# Nanobody substitutions against the UPF0102 protein VIBNI_A0216

Target, VIBNI_A0216 from Gammaproteobacteria: MKLFNRRALGEKYEALASKHLIGKGLSLIESNFNTKVGELDLIMSEQNTLVFVEVKYRKQSQFGHAAEMVTPAKQKKIVKTAMLWLRKNNLSPYNTDFRFDVVAIHDNGRDIEWIKNAITQG

Starting nanobody: EVQLVESGGGVVQPGGSLRLSCVASRITSTIKFMAWYRQTPGNQRDWLATISIKGKEQYADSVKGRFTVSRDNAKNTVYLQMNSLRPEDTALYYCRDILSDYWGQGTLVTVSS

The site spans the target's strand residues S27 to E30, S45 and L50, helix residues I22, W85 and N89, and loop residues Q47, N48, N90 and L91. Numbering is sequential along each chain, without an antibody scheme, and residues belong to the nanobody unless marked as the target's.

All structures and effects on binding are computed predictions, not measurements. Each design is made from and compared with the working design, the best so far, initially the starting nanobody.

## I98→V and S100→N

In CDR3, I98 rests against target I29 and S45, while S100 grazes target N48. The two substitutions are expected to reduce affinity sharply. No reliable complex is predicted, so the cause is unclear.

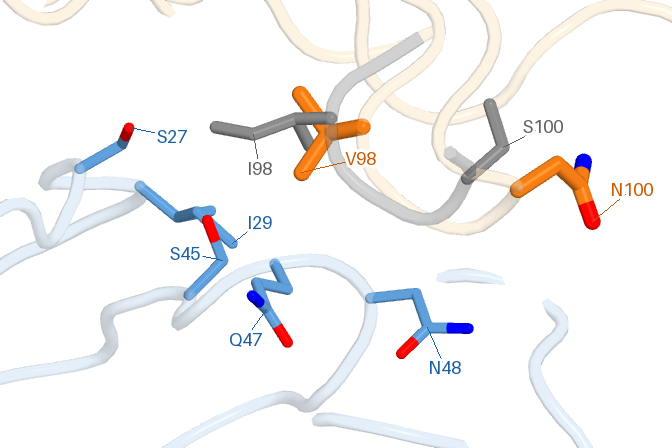
I98→V and S100→N, with old side chains in gray, new ones in orange, and target S27, I29, S45, Q47 and N48 in blue. The close-ups each come from a single predicted structure, whose polar contacts are dashed; the description keeps to bonds found in a majority of the models.

## F33→N and L99→W

F33 in CDR1 contacts target I29, W85 and N89, and L99 in CDR3 meets target L50 and L91. A large reduction in affinity is expected, and the nanobody's placement is uncertain. Asparagine may cover this largely hydrophobic patch poorly, or tryptophan may crowd it.

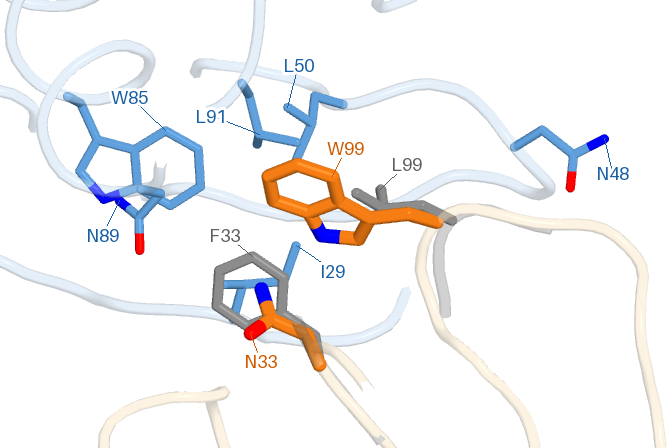
F33→N and L99→W overlaid on the earlier pose, near target I29, L50, W85 and L91.

## F33→Y and I98→V

Both original residues touch target I29, with F33 also reaching target W85 and N89. This design is expected to reduce affinity. Without a dependable structure, the added hydroxyl and the shortened side chain are both possible causes.

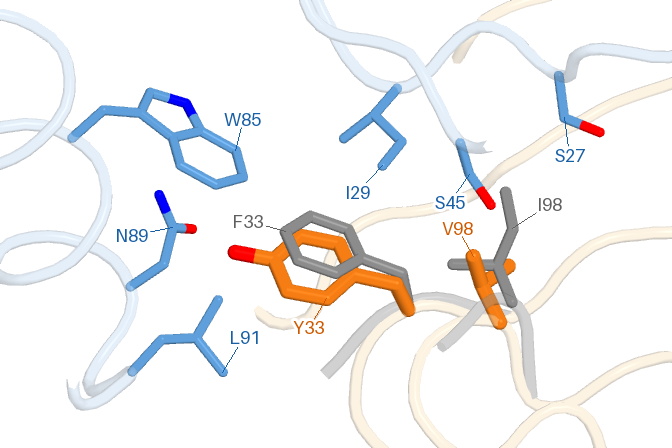
F33→Y and I98→V overlaid on the earlier pose, near target I29, S45 and W85.

## I31→V and D101→W

I31 in CDR1 has no consistent target contact, while D101 in CDR3 hydrogen-bonds to target N48. The pair is expected to enhance affinity greatly and enters the working design.

W101 lies against target N48 in place of the hydrogen bond, and K56 is no longer close to the like charge of target K88. The broad indole ring plausibly buries more surface, though a contribution from V31 cannot be excluded.

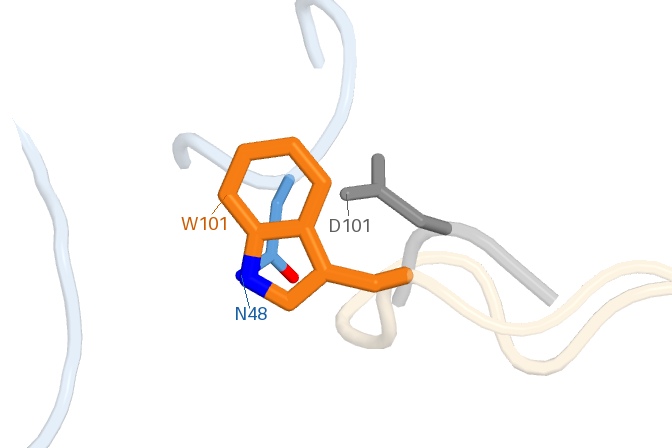
D101→W beside target N48.

## I98→T and S100→N

I98 now contacts target S27, I29 and S45, and S100 still brushes target N48. Predicted affinity falls steeply, with no trustworthy binding arrangement. Smaller, polar threonine may be a poor partner for target I29.

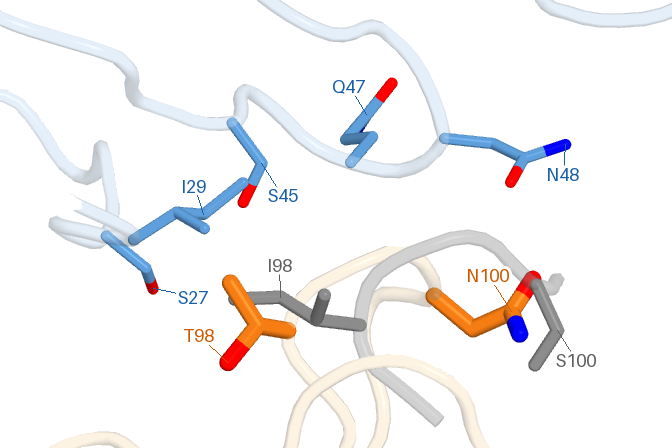
I98→T and S100→N near target S27, I29, S45 and N48.

## I98→A and S100→N

The same positions change, with alanine now replacing the isoleucine that meets target S27, I29 and S45. Reduced affinity is expected.

A98 forms a backbone hydrogen bond to target S45, and W101 trades its packing against target N48 for a backbone hydrogen bond. These bonds apparently do not repay the lost side-chain contact.

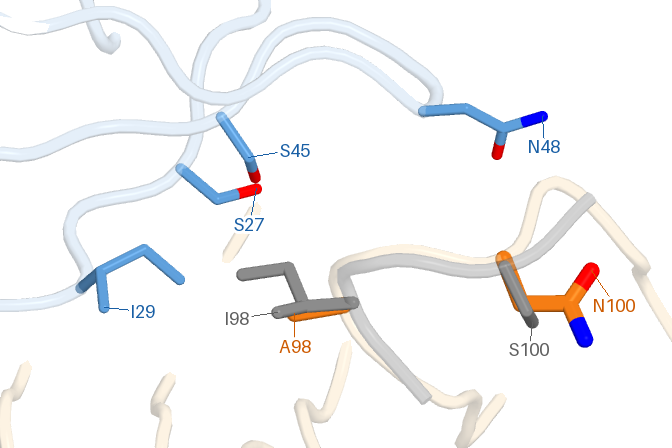
I98→A and S100→N near target S27, I29, S45 and N48.

## K32→R and K56→R

K32 in CDR1 leans on target N89 and N90, and K56 in CDR2 forms a salt bridge with target E30. Together the arginines are expected to enhance affinity, and both are carried forward.

R32 hydrogen-bonds to the backbone of target N89 and N90 and touches target N90 and L91. R56 keeps the salt bridge and adds packing against target E30. Arginine's several hydrogen-bond donors may suit the carbonyls at the target helix's end, but neither substitution is tested alone.

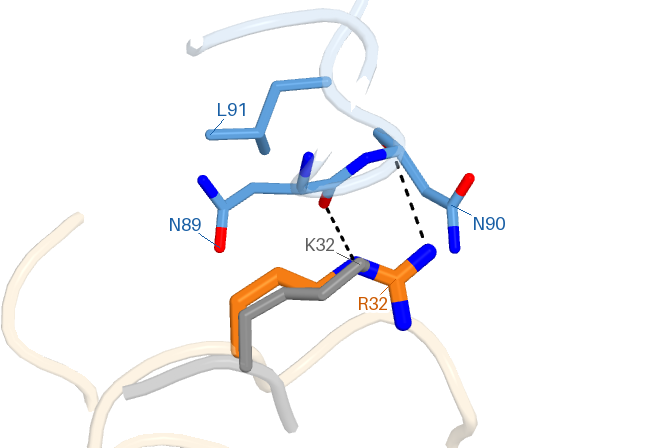
K32→R beside target N89, N90 and L91.

## F33→V and I98→N

F33 and I98 share target I29 and reach target W85 and S45, respectively. Replacing both is expected to reduce affinity greatly. The binding geometry is unresolved, but less hydrophobic cover for target I29 is a plausible cause.

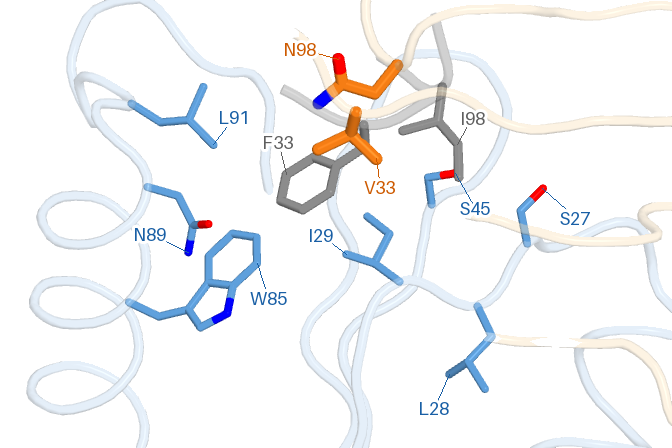
F33→V and I98→N overlaid on the earlier pose, near target I29, S45 and W85.

## R32→Y and F33→K

R32 bonds to the backbone of target N89 and N90, while F33 sits against target I29, W85 and N89. Much lower affinity is expected, and no convincing complex emerges. Tyrosine probably cannot reproduce arginine's bonds, and lysine would bring charge to a nonpolar patch.

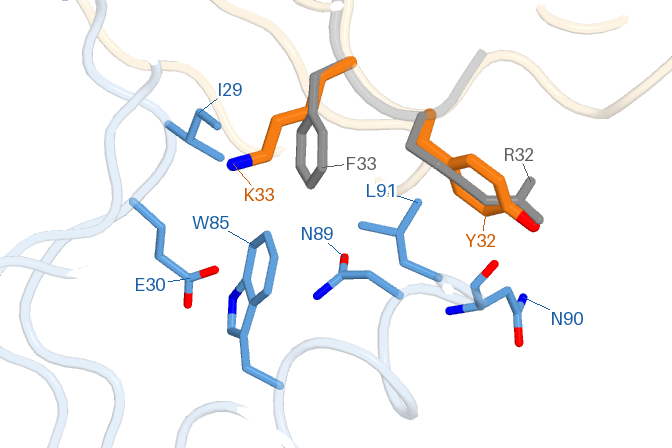
R32→Y and F33→K overlaid on the earlier pose, near target I29, W85, N89 and N90.

## R56→K and L99→V

R56 pairs with target E30, and L99 contacts target L50 and L91. This design is expected to reduce affinity markedly and cannot be placed reliably. Since lysine makes the salt bridge in earlier designs, valine's shorter reach is a reasonable suspect.

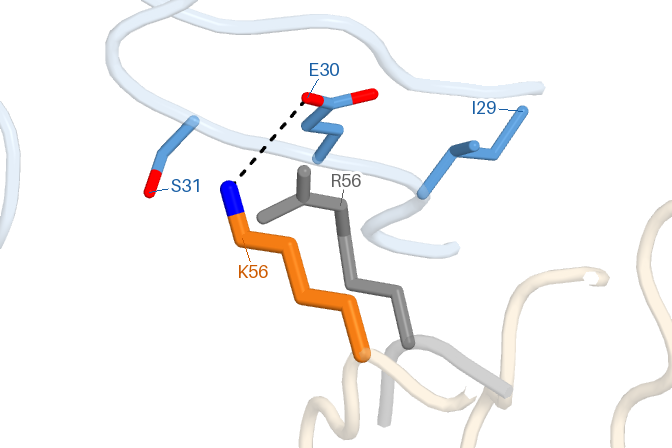
R56→K near target I29, E30 and S31.

## R32→S and Q58→E

R32 engages target N89 to L91, and Q58 in CDR2 lies against target L28. The expected result is a large loss of affinity.

S32 only skims target N89, whereas E58 retains the contact with target L28 and R96 gains a hydrogen bond to target N48. Losing arginine's bonds probably matters, although the new negative charge near target E30 may too.

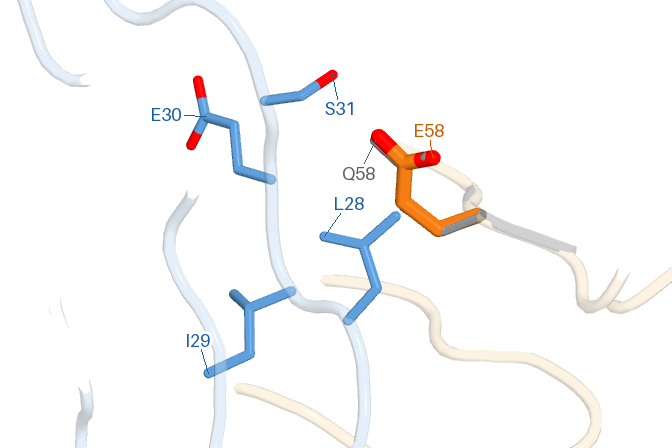
Q58→E beside target L28 to S31.

## F33→L and R56→K

F33 spans target I29, W85 and N89, and R56 forms the salt bridge to target E30. These substitutions are expected to reduce affinity substantially.

K56 preserves the contacts with target E30, but L33 reaches only target I29, and R32 loses its bonds to the target backbone. This suggests that the phenyl ring both links strand to helix and helps position its neighbor.

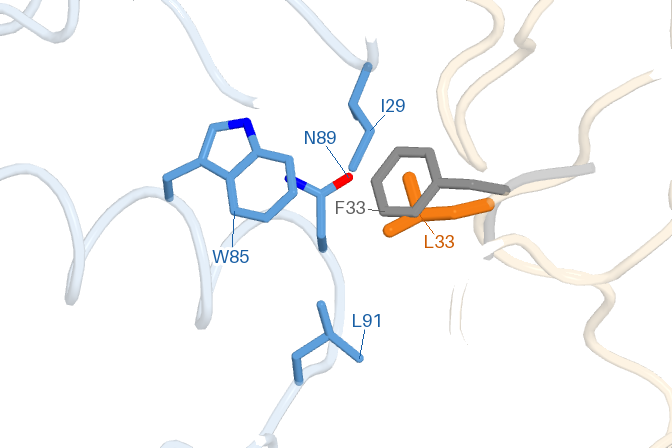
F33→L near target I29, W85, N89 and L91.

## R32→L and I98→L

R32 bonds to the backbone of target N89 and N90, and I98 meets target S27, I29 and S45. Two leucines are expected to reduce affinity severely, leaving no credible pose. Leucine's side chain cannot make those hydrogen bonds, and its branching may fit position 98 poorly.

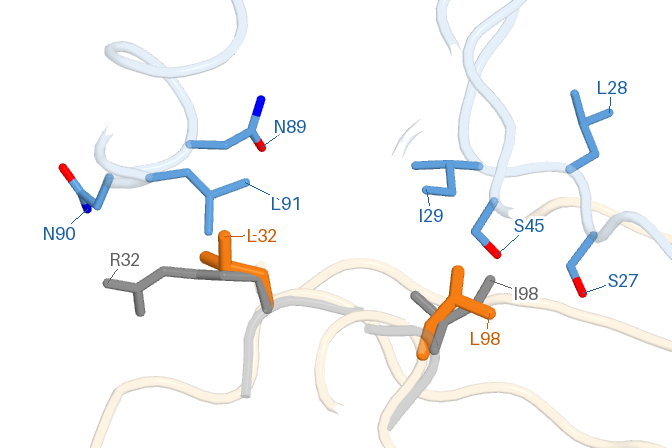
R32→L and I98→L overlaid on the earlier pose, near target I29, S45, N89 and N90.

## T50→F and R56→G

In CDR2, T50 hydrogen-bonds to the backbone of target L28, and R56 pairs with target E30. A steep drop in affinity is predicted. The new contacts are uncertain, but both polar links to this strand would presumably disappear.

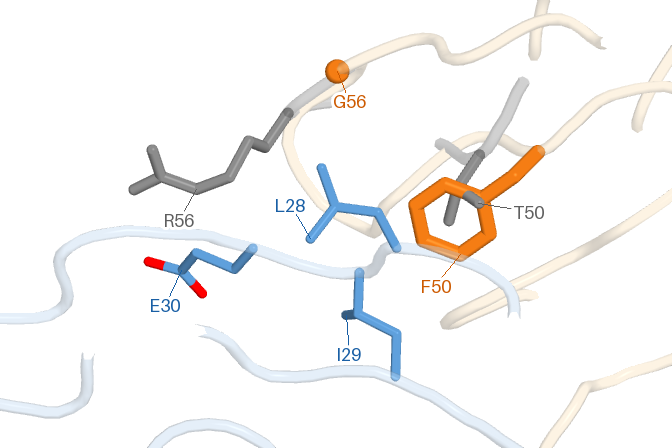
T50→F and R56→G overlaid on the earlier pose, near target L28, I29 and E30.

## L99→I and S100→N

L99 sits against target L50 and L91, while S100 has only marginal contact with target Q47 and N48. This combination is expected to enhance affinity and becomes the working design.

I99 contacts target I29, N89 and L91, and N100 just brushes target L91. F33 gains contact with target E30. R32 gives up its earlier backbone bonds and its contact with target L91, instead touching and hydrogen-bonding to target N89. Isoleucine may fit better between strand and helix, though its effect is not separated from that of N100.

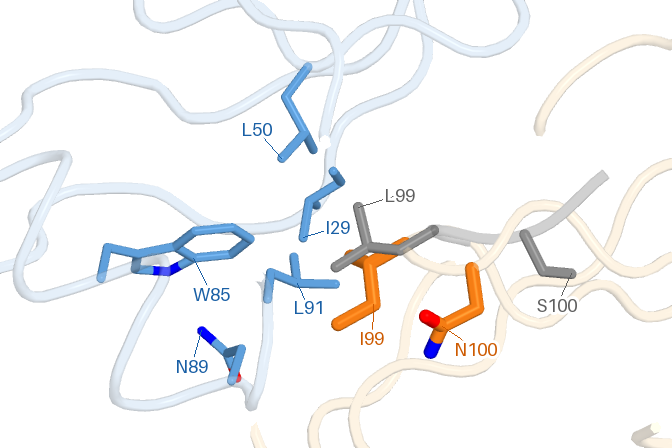
L99→I and S100→N near target I29, L50, N89 and L91, with the old nanobody overlaid on the new pose.

## T50→I and W101→A

T50 bonds to the backbone of target L28 and touches target I29, while W101 now covers target S45, N48, T49 and L50. The pair is expected to reduce affinity greatly. No dependable complex results, possibly because both the hydroxyl and the broad ring are gone.

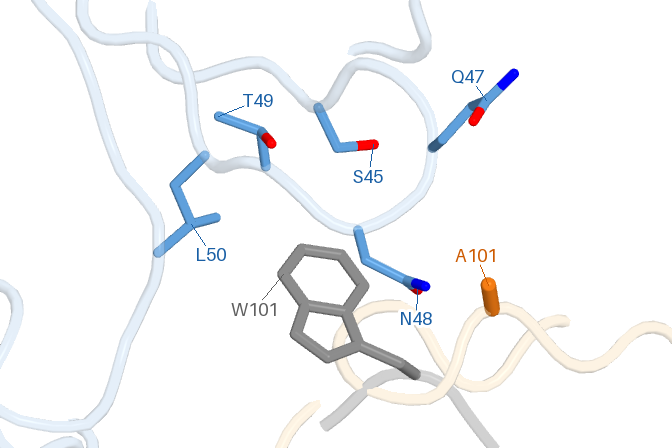
W101→A near target S45 and Q47 to L50.

## T50→R and W101→R

Arginines replace the threonine bonded to target L28 and the tryptophan covering target S45 and N48 to L50. Far weaker affinity is expected, with the placement again in doubt. Arginine may be too long for position 50 and too polar to stand in for the indole.

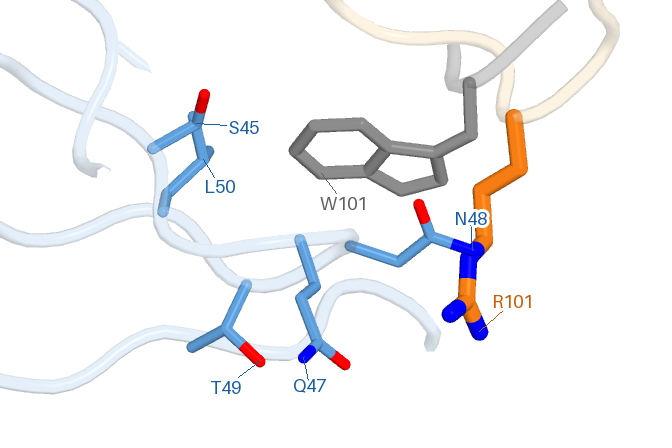
W101→R overlaid on the earlier pose, near target S45 and Q47 to L50.

## The resulting nanobody and the target's preferences

The best design overall carries I31→V, K32→R, K56→R, L99→I, S100→N and D101→W. Its interface is confidently modelled, and its expected affinity is far above that of the starting nanobody.

Final sequence: EVQLVESGGGVVQPGGSLRLSCVASRITSTVRFMAWYRQTPGNQRDWLATISIKGREQYADSVKGRFTVSRDNAKNTVYLQMNSLRPEDTALYYCRDIINWYWGQGTLVTVSS

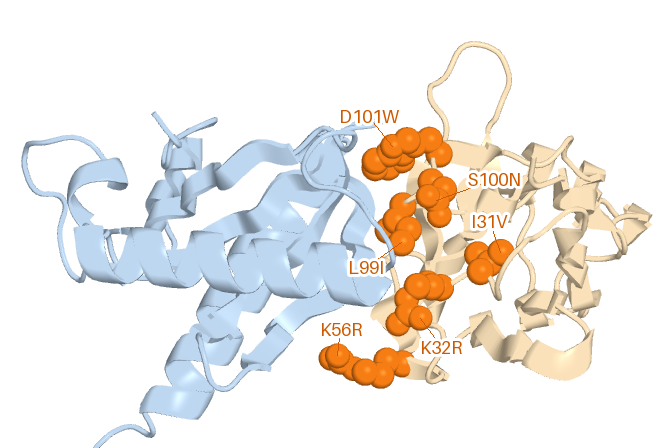
The final complex, with the target in pale blue, the nanobody in pale orange and substituted side chains as orange spheres.

The predictions favor a hydrophobic center around target I29, with phenylalanine at 33 and isoleucines at 98 and 99, alongside a large aromatic at 101 over target S45 and N48 to L50. Polar contacts surround it: arginine at 32 bonds to target N89 and the backbone of target K88, arginine at 56 pairs with target E30, and threonine at 50 bonds to the backbone of target L28.

Q58 also touches target L28. Y37, W47, D61 and R96, which are never varied, add contacts with target S27, I22, K19 and N48, respectively.

The predictions disfavor designs that replace F33, I98 or T50, swap R32 for an uncharged residue, or remove the W101 ring, even when the change is conservative. Because substitutions always come in pairs, these preferences are inferences: S100→N appears in several rejected designs and also in the best one.